# Nanobody recognition of a DUF1572 domain-containing protein

The target is a DUF1572 domain-containing protein from the Bacteroidota/Chlorobiota group.

Target sequence: MNLATFFERGLDKLKEEINLFNNEEDIWKIKEGIYNSAGNLTMHLLGNLNHFIGKTLGNTDYVRKRDEEFSVKNIPREKLISDINSLKEVIKNTLPHSSEEDLQKEFPVKIQEQTFTTQNMLIYLLAHFNYHLGQVNYLRRML

Starting nanobody, numbered sequentially along the chain: QVQLQESGGGLVQPGGSLRLSCAASGTTFSGFAMGWYRQAPGKERELVASILVFFTKTYAESVEGRFTISRDNVKNTLYLQMNSLKPEDTAMYYCRDGDSNSWGQGTQVTVSS

A model of the two together, with the target as the first chain:
Amino acid sequence: MNLATFFERGLDKLKEEINLFNNEEDIWKIKEGIYNSAGNLTMHLLGNLNHFIGKTLGNTDYVRKRDEEFSVKNIPREKLISDINSLKEVIKNTLPHSSEEDLQKEFPVKIQEQTFTTQNMLIYLLAHFNYHLGQVNYLRRML
Amino acid sequence: QVQLQESGGGLVQPGGSLRLSCAASGTTFSGFAMGWYRQAPGKERELVASILVFFTKTYAESVEGRFTISRDNVKNTLYLQMNSLKPEDTAMYYCRDGDSNSWGQGTQVTVSS
Repeated sequence: MNLATFFERGLDKLKEEINLFNNEEDIWKIKEGIYNSAGNLTMHLLGNLNHFIGKTLGNTDYVRKRDEEFSVKNIPREKLISDINSLKEVIKNTLPHSSEEDLQKEFPVKIQEQTFTTQNMLIYLLAHFNYHLGQVNYLRRML
Repeated sequence: QVQLQESGGGLVQPGGSLRLSCAASGTTFSGFAMGWYRQAPGKERELVASILVFFTKTYAESVEGRFTISRDNVKNTLYLQMNSLKPEDTAMYYCRDGDSNSWGQGTQVTVSS
């Protein structure tokens, strides 16, 4: 099982979670003590992976607008699903073309002045994705 | 925009301790990566400590063993516990949200006899 497969399965699970909201407006709701809606977490994950995998590794023309990830509301469910599917294609077109040698090379950008191998950065991104996927799951079940 | 507000700086004797806080106001930070930086007069900003997802922590060699970074996700707050302070720790300290690359306003730490 390679890293691309883990990201693709994670994105499939995110789609499942978004589709399981009985009321579409609940995608954008929060509860007391919760700072981010499932919709905003989804936008954040799309932005994060399109930036670090799509643009940074895959040389796509993606321009990240991080503030909008947490401020937009009422994006239609269909649009969220479409964007998740588009990101899956970016993953499929980018990660399987990385050789073992490429994975051991330095990731093109630093995070908090730290250098990662490309492999370790991808593991870090996968961990970050699943952290927020868990938040989406729990928030959905509480609404 | 995420607004980051540092606090807890001040004047302290060598060997003393301070605890810095960084609070996000108006919204939230992503949980992706957070860090503390410092800038002494006439020097470039340097990383002091960072905390990543799964709470992996890193420290500049000059502060390792003396400083501790932590975060409270419930309070949406990042901390820097500074012990055994030295005059060379004198600087303006900033927090940074690594996902958005936002900076706080800074809090002054002065260590002098």

All structures and outcomes described here are computed, and none has been confirmed by experiment.

## CDR1 and CDR3 at the target helices

The first design combines F32Y and D97G and is a poorer predicted binder than the starting nanobody, which serves as the reference. In the reference, F32 of CDR1 lies among target F52, I111, Y124, L125 and H128, while D97 of CDR3 forms a salt bridge with target R66. Tyrosine brings a hydroxyl into largely nonpolar surroundings, and glycine removes the charge. Either could be costly, but the design cannot be placed reliably on the target, so its contacts are unknown.

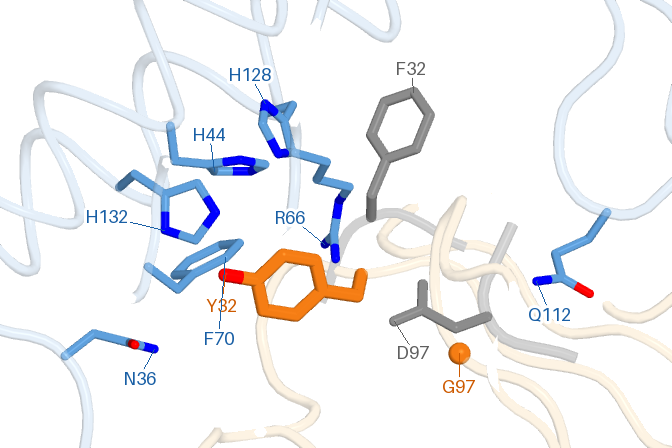
F32Y and D97G near target R66, H128 and H132, with old side chains gray, new ones orange and target residues blue. The close-ups each come from a single predicted structure, whose polar contacts are dashed; the discussion ignores those that don't recur across predictions.

Pairing T28V with D97S gives a far poorer predicted binder, again with an uncertain placement. Valine keeps the shape of T28, which rests against target Y35, but lacks its hydroxyl. Serine cannot supply the negative charge that D97 offers target R66, a loss shared with the previous design.

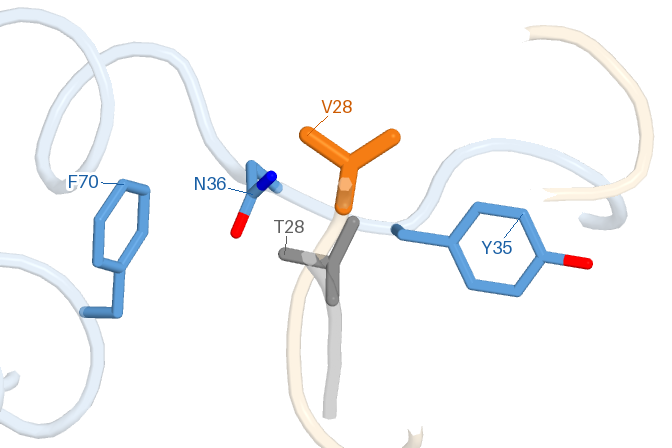
T28V with target Y35, N36 and F70.

With T28I and S30T, the design is an essentially unchanged predicted binder, and the reference stays. The nanobody shifts, and I28 makes no consistent contact. Whereas S30 touches target F70 and hydrogen-bonds to R66 and H132, T30 lies against target Y131. Binder F32 trades target F52, I111 and L125 for A127 and Y131, and the backbone of binder M34 gains a hydrogen bond to target Q112. These gains and losses appear to balance.

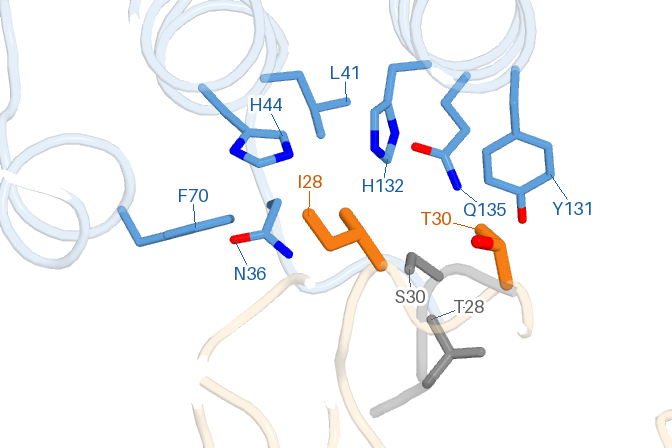
S30T and T28I near target F70, Y131 and H132, with the old binder laid onto the new pose.

## CDR2 and the neighboring loops

L52Q together with D97E makes a far poorer predicted binder, for which no dependable pose emerges. Binder L52, in CDR2, meets the rings of target F116 and Y124, a surface likely to suit a hydrocarbon better than an amide. Glutamate preserves the charge at position 97 but extends it further, which may misalign the salt bridge to target R66.

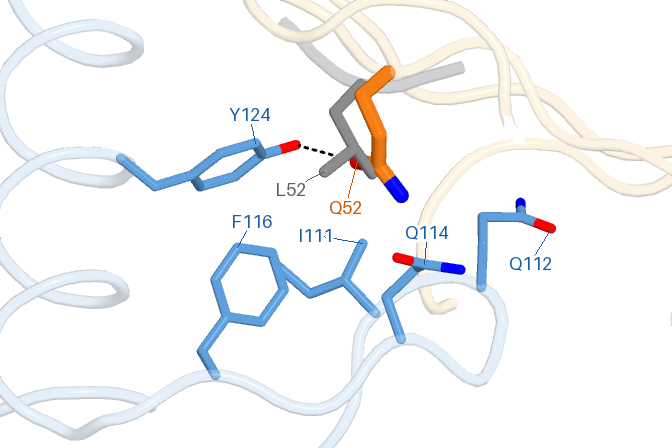
L52Q with target Q114, F116 and Y124.

The design carrying T28S and S50K is a much poorer predicted binder. Serine offers target Y35 less surface than threonine does. In CDR2, the small S50 sits against target Q112 and hydrogen-bonds to Q114, where a long, charged lysine may not fit. With the complex unresolved, neither explanation can be checked.

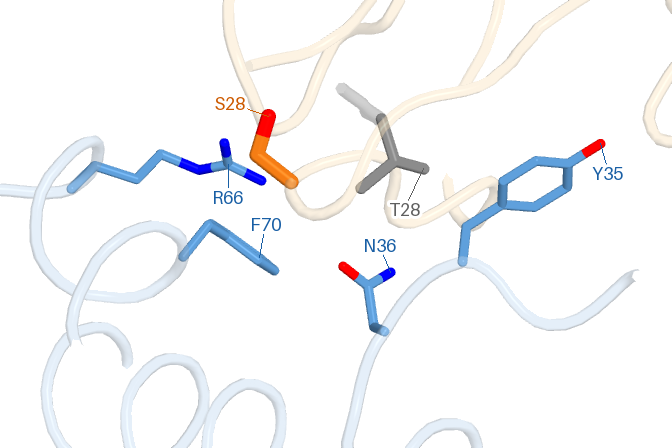
T28S with target Y35, N36 and F70.

Replacements S30R and F54V yield a far poorer predicted binder whose position is uncertain. Arginine puts a large positive group where S30 hydrogen-bonds to target R66, inviting crowding and repulsion that the compact, neutral threonine would avoid. Valine removes the CDR2 ring that covers target A127.

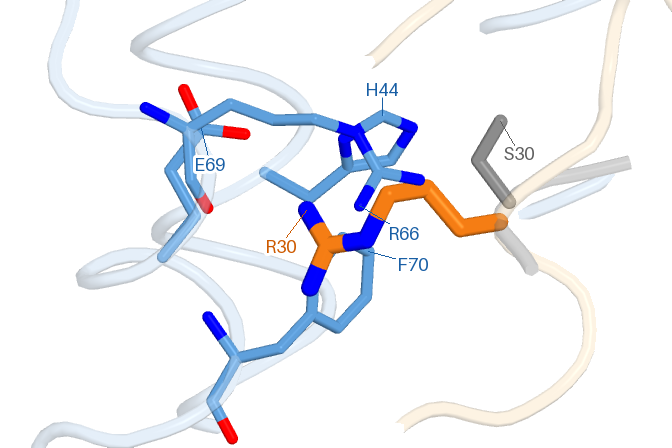
S30R near target H44, R66 and F70, with the variant laid onto the earlier design's pose.

## CDR3 and its charged partners

Combining D97N with G98A produces a much poorer predicted binder, without a trustworthy pose. Asparagine resembles aspartate in shape but cannot form a salt bridge with target R66. Binder G98 only grazes target Q112, so alanine may matter more by restricting the loop's backbone. Every design that replaces D97 fares worse, although each carries a second change.

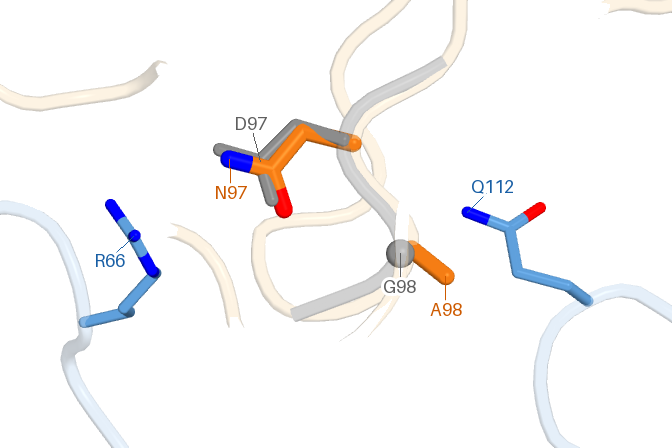
G98A and D97N near target R66 and Q112, with the variant laid onto the earlier design's pose.

A design with R96Q and D99E is a poorer predicted binder. In the reference, R96 forms a salt bridge with target E113 and a hydrogen bond involving backbone with Q112, while D99 pairs with target R64 and leans on R66. Glutamine neutralizes one charge and glutamate displaces the other. Weaker pairing is a plausible cause, though the new arrangement is too uncertain to show it.

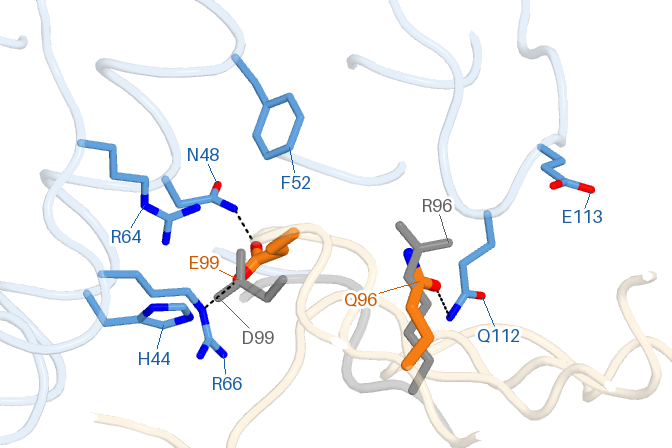
D99E and R96Q with target R64, R66, Q112 and E113.

## Around target Q112 and Y124

Introducing A33Q and G98L gives a far poorer predicted binder. The backbone of A33, in CDR1, hydrogen-bonds to target Q112, which G98 also brushes. Both replacements add bulk beside the same target residue and may crowd it, but no credible complex is available to inspect.

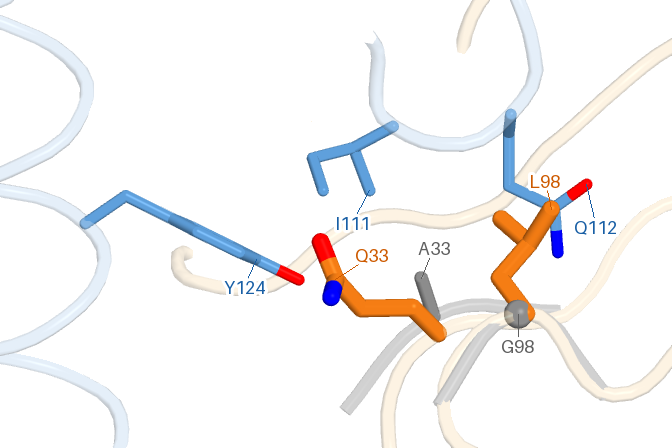
A33Q and G98L near target I111, Q112 and Y124, with the variant laid onto the earlier design's pose.

F32K with S50N also makes a far poorer predicted binder, with no settled placement. Lysine carries a charge into the site where F32 meets target I111, Y124 and L125, and burying it would probably be costly. Asparagine remains polar but may be too large to reproduce the hydrogen bond from S50 to target Q114.

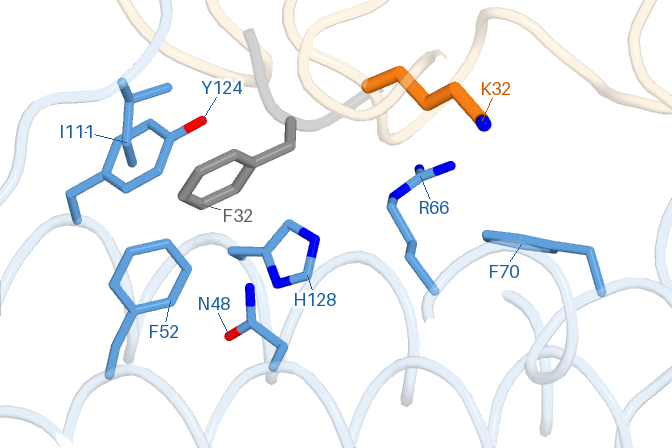
F32K with target F52, I111, Y124 and H128.

The combination of T28V and A33K is a poorer predicted binder, and its contacts cannot be established. Valine again alters the contact with target Y35, although the tolerated isoleucine suggests that a hydroxyl is dispensable there. Lysine, like glutamine, may be too long for the space beside target Q112.

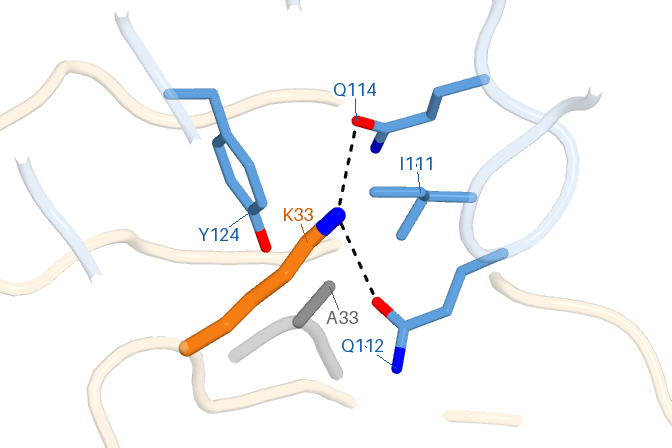
A33K with target I111, Q112 and Y124.

With G35Y and L52G, the nanobody becomes a far poorer predicted binder and lacks a well-defined pose. Binder G35 lies at the edge of contact with target Q112, where a tyrosine ring could obstruct the approach. Glycine at position 52 removes the side chain that covers target F116 and Y124.

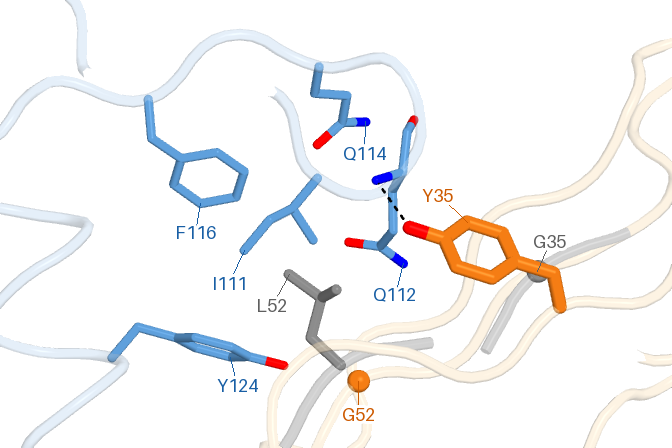
L52G and G35Y with target Q112, F116 and Y124.

F32I and A33G together give a poorer predicted binder, whose placement is doubtful. Isoleucine stays hydrophobic but lacks the flat ring that F32 presents to target Y124 and H128. Glycine can still make the backbone bond to target Q112, yet its flexibility may leave CDR1 less well organized.

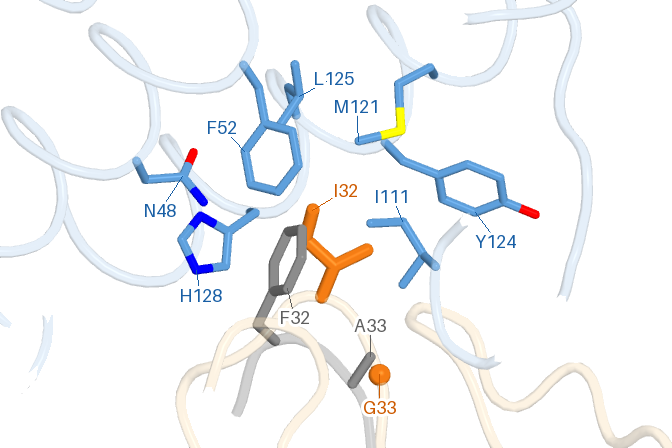
F32I and A33G with target I111, Y124, L125 and H128.

The design with A33D and L52I is a better predicted binder and becomes the reference. D33 retains the backbone bond to target Q112, nestles against it and adds hydrogen bonds to Q112 and Y124. A short carboxylate seems well suited to accept bonds from that amide and phenol. I52 keeps a nonpolar contact with target Y124 but leaves F116.

The nanobody also shifts. Binder S30 exchanges its bonds to target R66 and H132 for a backbone bond to Y131, and F32 leaves target F52 while gaining A127 and Y131. The new bonds of D33 are a likely source of the improvement, but the two replacements are not tested separately.

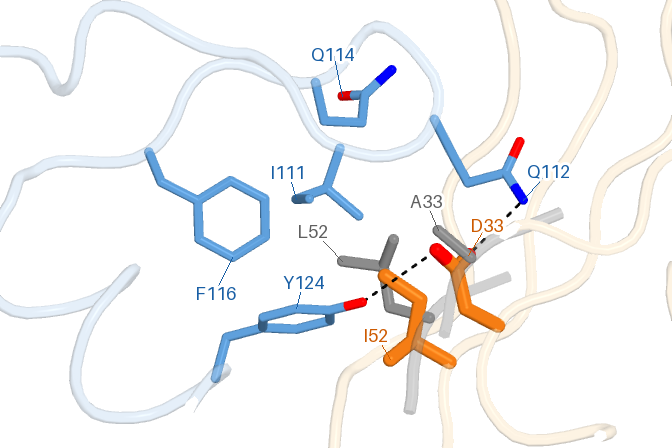
A33D and L52I with target Q112, F116 and Y124.

## CDR3 beside target R66 and F70

Applied to this reference, D33G and N101D make a far poorer predicted binder that cannot be positioned with confidence. Glycine removes the carboxylate that bonds to target Q112 and Y124. Aspartate adds a charge where N101, in CDR3, rests against target R66. Since that charge should be compatible with an arginine, the loss of D33 is the likelier cause.

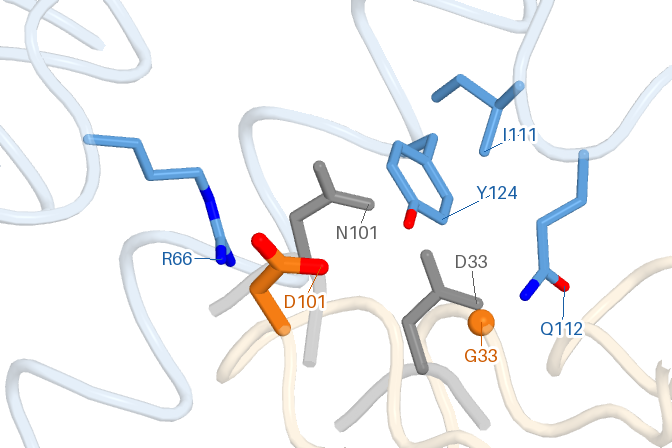
D33G and N101D with target R66, Q112 and Y124.

S100T combined with N101D gives a better predicted binder, which takes over as the reference. T100 keeps the contact of S100 with target F70, and its extra methyl may suit the ring. D101 only skims target R66, so a new salt bridge does not explain the gain. Elsewhere, binder D99 gains a backbone hydrogen bond with target R66, and framework A24 reaches target Y35, while framework L47 loses target E113. Neither replacement can be credited alone, but the acceptance of N101D here supports attributing the previous decline to D33G.

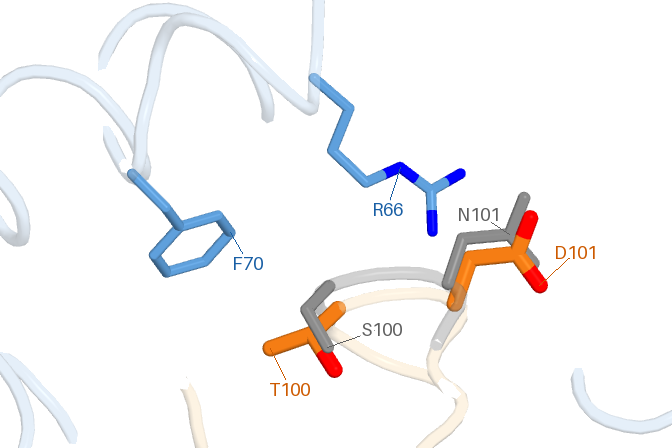
S100T and N101D with target R66 and F70.

## The interface as a whole

The best design carries A33D, L52I, S100T and N101D. It is a far better predicted binder than the starting nanobody, although its modelled interface is only moderately certain.

Final sequence: QVQLQESGGGLVQPGGSLRLSCAASGTTFSGFDMGWYRQAPGKERELVASIIVFFTKTYAESVEGRFTISRDNVKNTLYLQMNSLKPEDTAMYYCRDGDTDSWGQGTQVTVSS

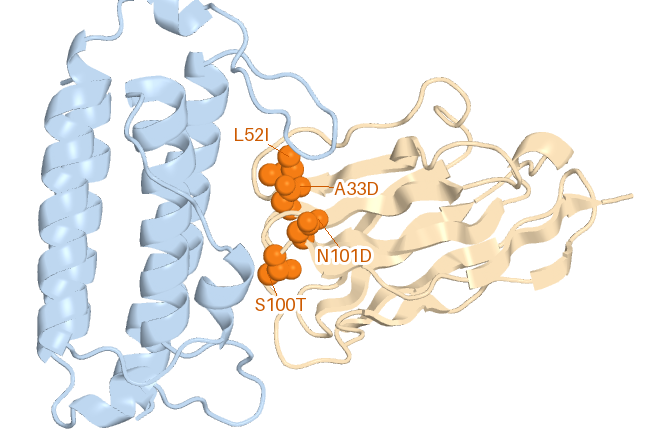
The whole final complex, with the target pale blue, the binder pale orange and side chains that differ from the start as orange spheres.

The predictions favor a binder that joins the target's Q112 loop to its helical face. At binder position 33, a short acidic side chain bridges target Q112 and Y124, while Y37, R96 and a small S50 also engage Q112. The helical face favors nonpolar partners: phenylalanine at 32 against target Y124, A127, H128 and Y131, an aliphatic residue at 52 against Y124, and V53 and F55 against Y131 and F116, respectively.

In CDR3, the predictions favor keeping G98, whose backbone bonds to target R66, and D99, which hydrogen-bonds to target H44, H128 and H132, with threonine at 100 beside target F70. D97 is also worth retaining, although its starting salt bridge is absent from the final model.

Because replacements come in pairs, the cautions are inferences. The predictions disfavor glycine or long side chains at 33, added bulk at 35, 50 or 98, arginine at 30, loss of the phenylalanine at 32, and a polar residue or glycine at 52.